# Nanobody substitutions against a YdcH family protein

The target is a YdcH family protein from an unclassified Methylobacterium.

Target sequence: MSHVPHELANEFPDQGGRIQALRQADGRFAALVERYHTINRAVHRMEARIEPVSDETERAARLERLRLKDEIARWLDAAPRGRQGAELAGH

Starting nanobody, the first baseline, numbered sequentially: EVQLVESGGGLVQAGESLRLSCAASGSIFDGLVVGWYRQPPGKQREGVAAITYSGITGYAESVKGRFAISKANAKNTVYLQMNSLRPEDTAVYYCKVILVFDDYWGQGTQVTVSS

Predicted starting complex, target first:
Amino acid sequence: MSHVPHELANEFPDQGGRIQALRQADGRFAALVERYHTINRAVHRMEARIEPVSDETERAARLERLRLKDEIARWLDAAPRGRQGAELAGH
Amino acid sequence: EVQLVESGGGLVQAGESLRLSCAASGSIFDGLVVGWYRQPPGKQREGVAAITYSGITGYAESVKGRFAISKANAKNTVYLQMNSLRPEDTAVYYCKVILVFDDYWGQGTQVTVSS
């Protein structure tokens, strides 16, 4: 099937534009997104049993994916939003 | 292009230790899952240990408590410390690097543990 679970678009609905803008503006965020895609690919291969790894190794990969998602969320929370940014700029 | 070179294999007695190294060309460790796999004689390749970018590790149950994976990002190198070796640890050991679109394997290093 073409659906890939845990894609960033599914994890952060309606934030694709902000994610893309931050990727282009800051290489550190771009690297963070690349790390997320890498770990997500690794987890899917482990779940599909293409990678012959232990349950502990699979769990470690899922924890890394979660940590990267949380870091992406913190970047998004720290960045000004377009129209909502007017509220922040007013203070 | 990524090239991986394993080293540190050899013949040892049961109970002894070895340290394997996996050196990579290029700057590939920043976003990678790096793992050690082994292929025992006559068996399929199996995962042994892995380390994530942030340093989270995972082990096969058969090696937990005896093996330790670590990395030195400044040297683009991943290590596998193998303690209390047993004859069933005899295998060709491979490192593997997982990137966004591709996987890369080293050529392998032989570890032989005699009783």

All structures and outcomes here are computed predictions, untested by experiment.

## T52R and L99F

This mutant ranks far worse, with no reliable pose. In the baseline, CDR2 Thr52 rests against target Ala60 and Glu64 and hydrogen-bonds to the latter, while CDR3 Leu99 only grazes the target. Arginine could complement Glu64 in charge but may be too long for the space.

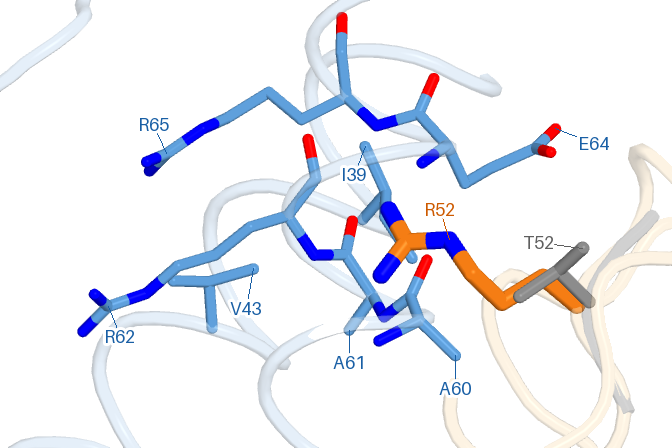
T52R overlaid on the baseline pose near target Ala60 and Glu64, with the old side chain gray, the new one orange and target residues blue. Each close-up shows one of several predicted models, with close polar atoms joined by dashes; only those that persist from model to model count as bonds in the text.

## S54E and D103R

The modelled interface deteriorates sharply, leaving the pose uncertain. CDR2 Ser54 had hydrogen-bonded to target Glu64, and CDR3 Asp103 had formed salt bridges with target Arg41 and Arg45. Both substitutions would bring like charges together, so repulsion is a plausible cause.

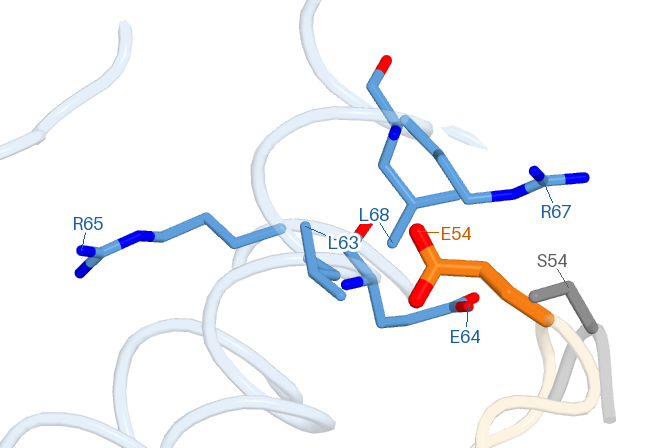
S54E overlaid on the baseline pose near target Glu64 and Arg67.

## V33Y, T52N and Y59F

Together these underperform badly in silico and yield no dependable pose. Tyrosine adds bulk in CDR1, where Val33 brushes target Ile39, and asparagine alters the CDR2 contact with target Glu64. Tyr59, also in CDR2, hydrogen-bonds to target Ser54 and Glu56 through backbone contacts, so losing its hydroxyl is a less obvious culprit.

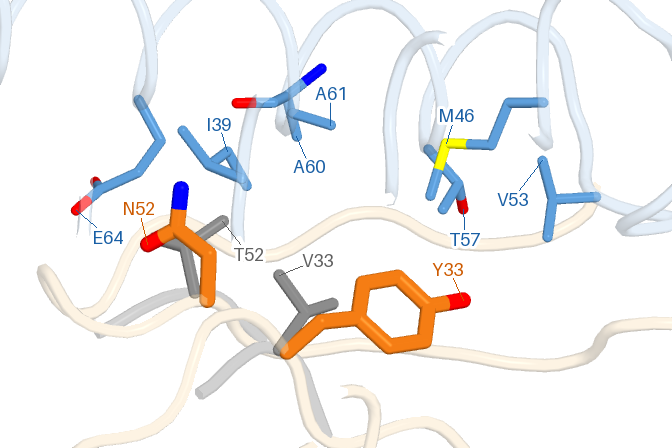
V33Y and T52N overlaid on the baseline pose near target Ile39, Ala60 and Glu64.

## G58Y, Y59L and L99W

The mutant ranks worse. Where CDR2 Gly58 made little contact, tyrosine covers target Glu56, Arg59, Ala60 and Leu63 and hydrogen-bonds to Arg59. Trp99 settles against target Thr38, but Leu59 lacks the old hydrogen bonds. The pose shifts, breaking the framework links from Tyr37 to target Glu51 and from Lys64 to target Glu56. Added packing alone does not ensure a better rank.

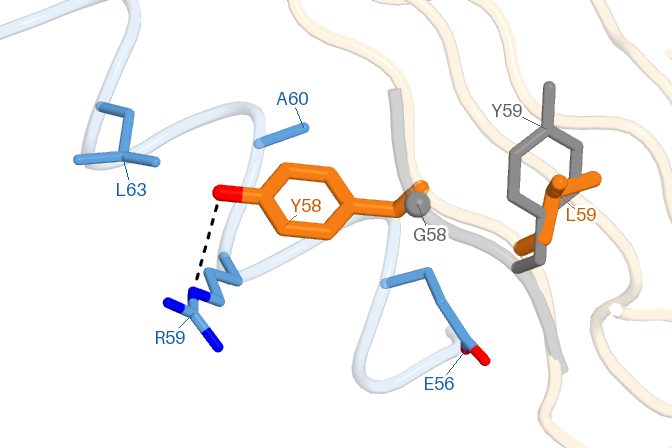
G58Y and Y59L near target Glu56, Arg59 and Leu63, with the old binder overlaid on the new pose.

## Y59L and I98K

This pair ranks far below the baseline and cannot be placed with confidence. CDR3 Ile98 had lightly touched target Thr38, Arg41, Ala42 and Glu51. Leu59 still allowed a pose in the previous mutant, so suspicion falls on lysine, which would bring positive charge near target Arg41 and Arg45.

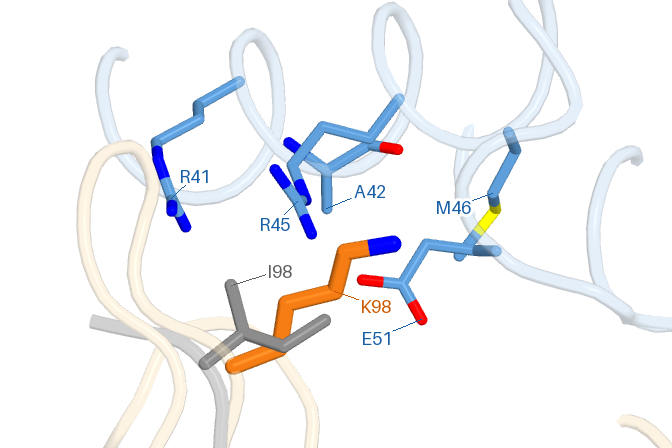
I98K overlaid on the baseline pose near target Arg41, Arg45 and Glu51.

## Y53R, S54D and I56T

These CDR2 substitutions underperform severely, and no convincing pose emerges. Arginine replaces a tyrosine that stacked against and hydrogen-bonded to target Arg35, while aspartate faces target Glu64, risking repulsion at both sites. Threonine also shrinks the nonpolar surface that Ile56 laid across target Ala60, Leu63, Glu64 and Arg67.

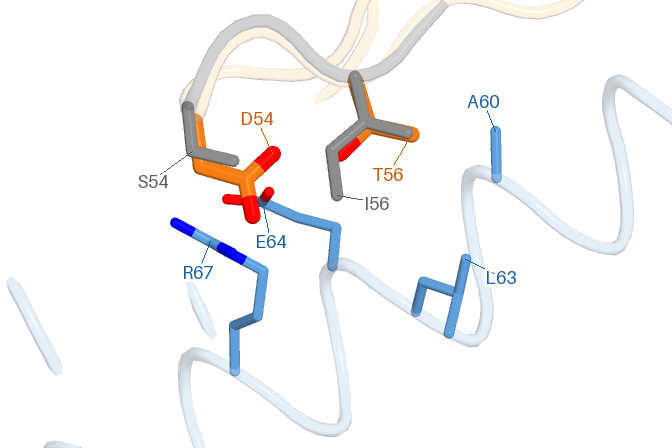
I56T and S54D overlaid on the baseline pose near target Leu63, Glu64 and Arg67.

## T52Y and S54D

The mutant ranks far worse, with its placement unresolved. Both original CDR2 residues offered small hydroxyl groups to target Glu64. A bulky ring and a negative charge probably suit that carboxylate poorly, though their effects cannot be separated.

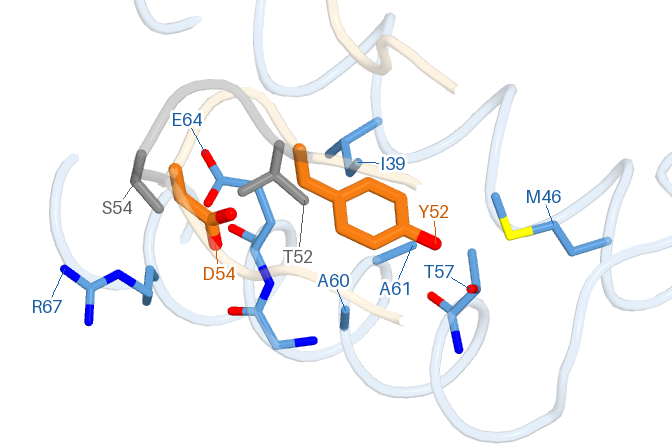
T52Y and S54D overlaid on the baseline pose near target Ala60 and Glu64.

## I98V and F101H

This CDR3 pair ranks about level with the baseline. Val98 turns a glancing contact with target Glu51 into packing, and His101, like Phe101, only skims target Arg41. The pose moves, bringing CDR1 Leu32 onto target Ala42 and Val33 onto target Thr57 and Ala61, perhaps offsetting the lost framework links to target Glu51 and Glu56. Neither substitution is kept.

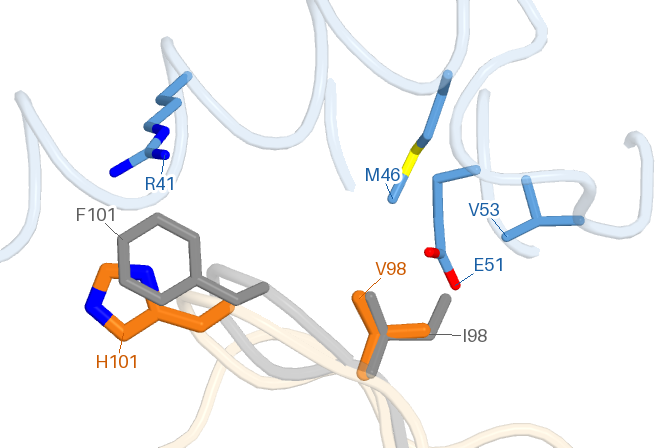
I98V and F101H near target Arg41 and Glu51, with the old binder overlaid on the new pose.

## T52S and G58V

The mutant outperforms the baseline in silico and replaces it. Ser52 retains the hydrogen bond to target Glu64 with less bulk, while Val58 packs against target Glu56, Arg59 and Ala60, which glycine could not cover. In the shifted pose, binder Val33 meets target Thr57 and Ala61, and framework Tyr37 trades target Glu51 for the backbone of target Ser54.

The salt bridge from binder Lys64 is lost again, so it appears dispensable. A closer CDR2 fit may explain the gain, but neither substitution is tested alone.

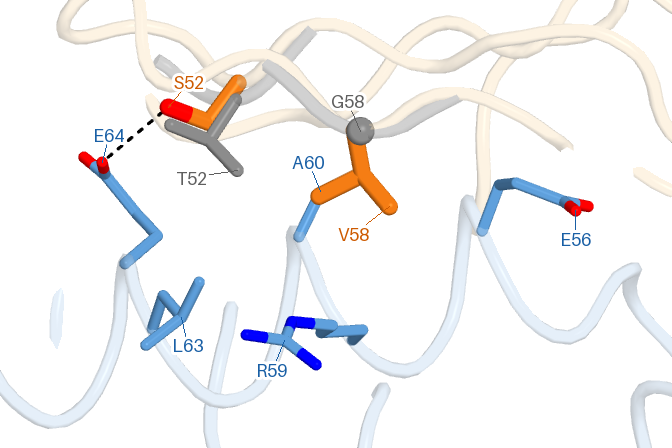
G58V and T52S near target Glu56, Arg59, Ala60 and Glu64, with the old binder overlaid on the new pose.

## S54W and Y59H

The modelled interface deteriorates. In the new baseline, binder Ser54 hydrogen-bonds to target Glu64 and Arg67. Tryptophan spreads over target Leu32, Glu64, Arg67, Leu68 and Glu71, but of those bonds only a backbone link to Glu64 remains. His59, like Tyr59 in this pose, hardly reaches target Glu56. The serine hydroxyl may be worth more than broad packing on this charged patch.

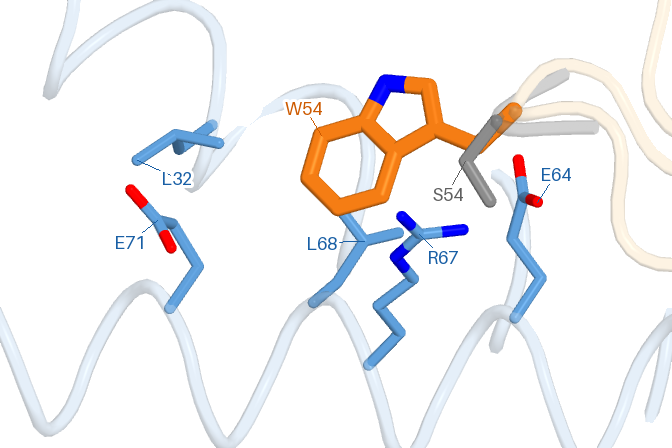
S54W beside target Leu32, Glu64, Arg67, Leu68 and Glu71.

## Y53E, V58L and Y59T

This CDR2 mutant ranks worse. Glu53 replaces packing on target Arg35 with a salt bridge, but also sits near target Glu64, where repulsion may cancel the benefit. Leu58 touches the same residues as valine and Thr59 stays peripheral, so their contacts explain little.

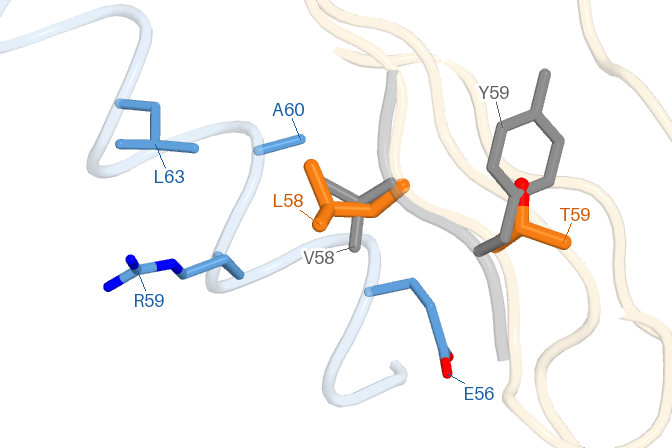
V58L and Y59T beside target Glu56, Arg59, Ala60 and Leu63.

## S52H and Y53Q

These substitutions rank much worse and leave no trustworthy pose. Histidine puts a ring where Ser52 bonded to target Glu64, and glutamine removes the aromatic surface against target Arg35. Crowding at binder position 52 would fit the earlier mutants there.

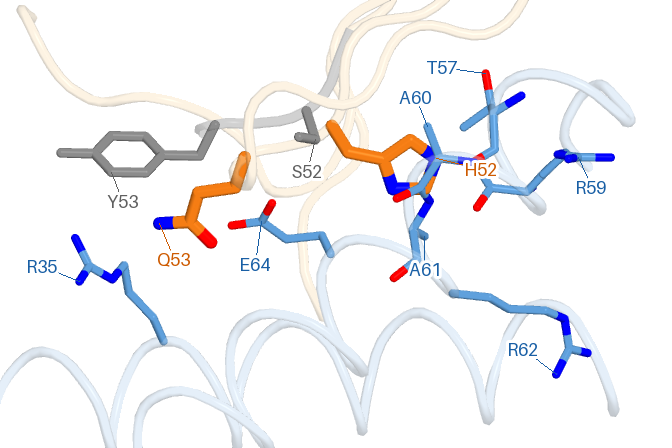
S52H and Y53Q overlaid on the baseline pose near target Arg35, Ala60 and Glu64.

## Y53V, I98V and D103F

The modelled interface improves, and this mutant becomes the baseline. Val53 packs on target Glu64, whereas tyrosine lay against Arg35. Val98 loosens the contact Ile98 had with target Met46. Asp103 had no steady partner in the current pose, and phenylalanine now packs on target Glu51.

Elsewhere in CDR3, Lys96 regains its salt bridge to target Glu51 and Phe101 leans on target Arg45. Removing an acid near Glu51 may encourage this arrangement, although the three substitutions share the credit.

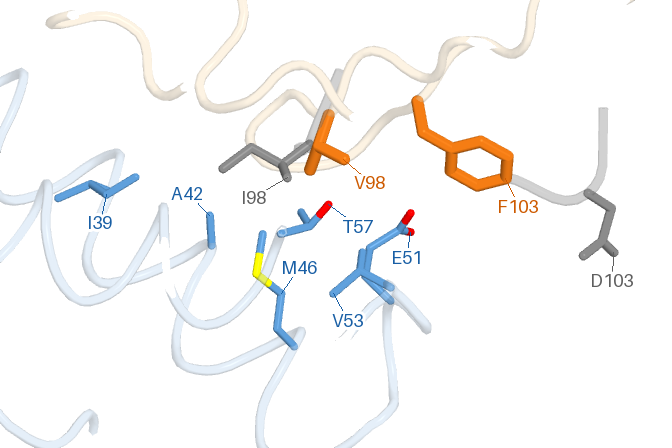
I98V and D103F beside target Met46, Glu51 and Val53.

## S52Y and V53Y

The mutant underperforms by a wide margin, without a reliable pose. Two rings replace small CDR2 side chains that contacted target Glu64. Earlier baselines accommodated Tyr53, which makes Tyr52 the likelier obstacle.

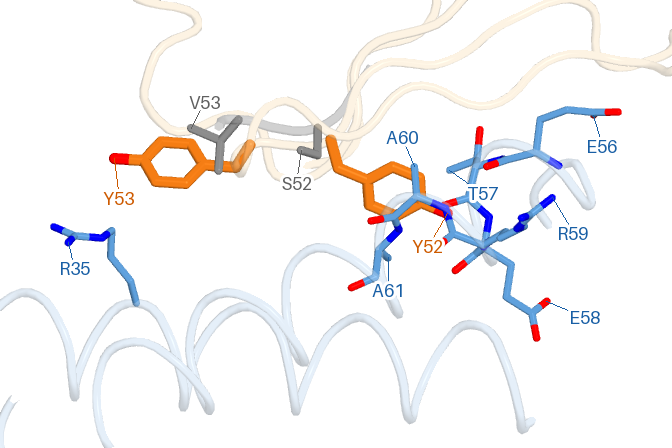
S52Y and V53Y overlaid on the baseline pose near target Arg35, Ala60 and Ala61.

## S52K, F101E and F103Y

This combination ranks far worse, and its pose is indeterminate. Lysine removes the compact hydrogen-bond donor facing target Glu64. In CDR3, glutamate replaces the ring on target Arg45, and tyrosine adds a hydroxyl to the ring on target Glu51. The new charges look complementary, but lysine's length may outweigh that.

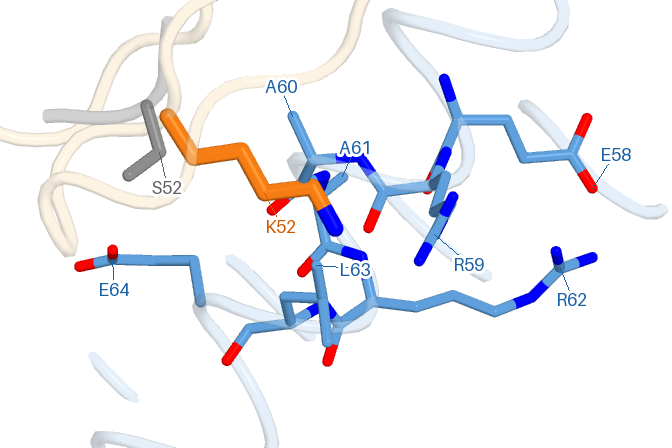
S52K overlaid on the baseline pose near target Ala60, Ala61 and Glu64.

## V58L and F103D

The mutant ranks worse. Leu58 extends CDR2 packing to target Leu63, and Asp103 leaves target Glu51 to form salt bridges with target Arg45 and Arg49. Meanwhile, binder Lys96 loses target Glu51, Phe101 loses target Arg45 and Ile56 loses target Arg67. This supports a role for Phe103 in organizing CDR3, though leucine may contribute to the decline.

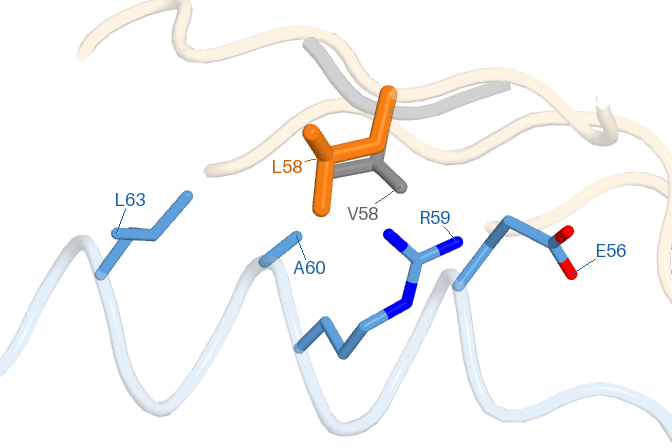
V58L beside target Glu56, Arg59, Ala60 and Leu63.

## The resulting design

The best design carries T52S, Y53V, G58V, I98V and D103F. It ranks far better than the starting nanobody, and its interface is predicted with confidence.

Final sequence: EVQLVESGGGLVQAGESLRLSCAASGSIFDGLVVGWYRQPPGKQREGVAAISVSGITVYAESVKGRFAISKANAKNTVYLQMNSLRPEDTAVYYCKVVLVFDFYWGQGTQVTVSS

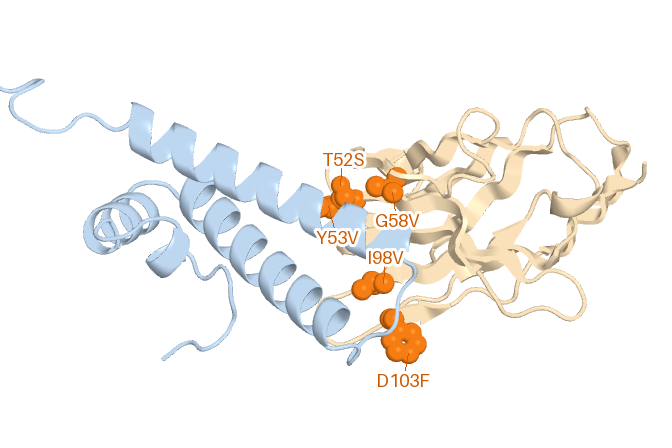
The final complex, with the target pale blue, the binder pale orange and side chains that differ from the start as orange spheres.

## What the predictions favor

Along the target helix from Glu56 to Arg67, the predictions favor compact, uncharged CDR2 side chains. Binder Ser52 and Ser54 supply hydroxyls to target Glu64, and Ser54 also bonds to Arg67. Binder Val53, Ile56 and Val58 provide modest nonpolar packing along the same helix.

At the target loop, the favored arrangement has binder Lys96 pairing with Glu51, Phe103 packing on it, and Tyr37 bonding to the backbone of target Ser54. On the other helix, binder Leu32 and Val100 rest on target Thr38, and Phe101 covers target Arg45.

The predictions argue against anything larger than threonine at binder position 52, acids at 53 or 54, tryptophan at 54, and leucine or tyrosine at 58. In CDR3 they disfavor lysine at 98 and a charge at 103. Every mutant combines substitutions, so these preferences are inferred, with the size limit at position 52 the most consistently supported.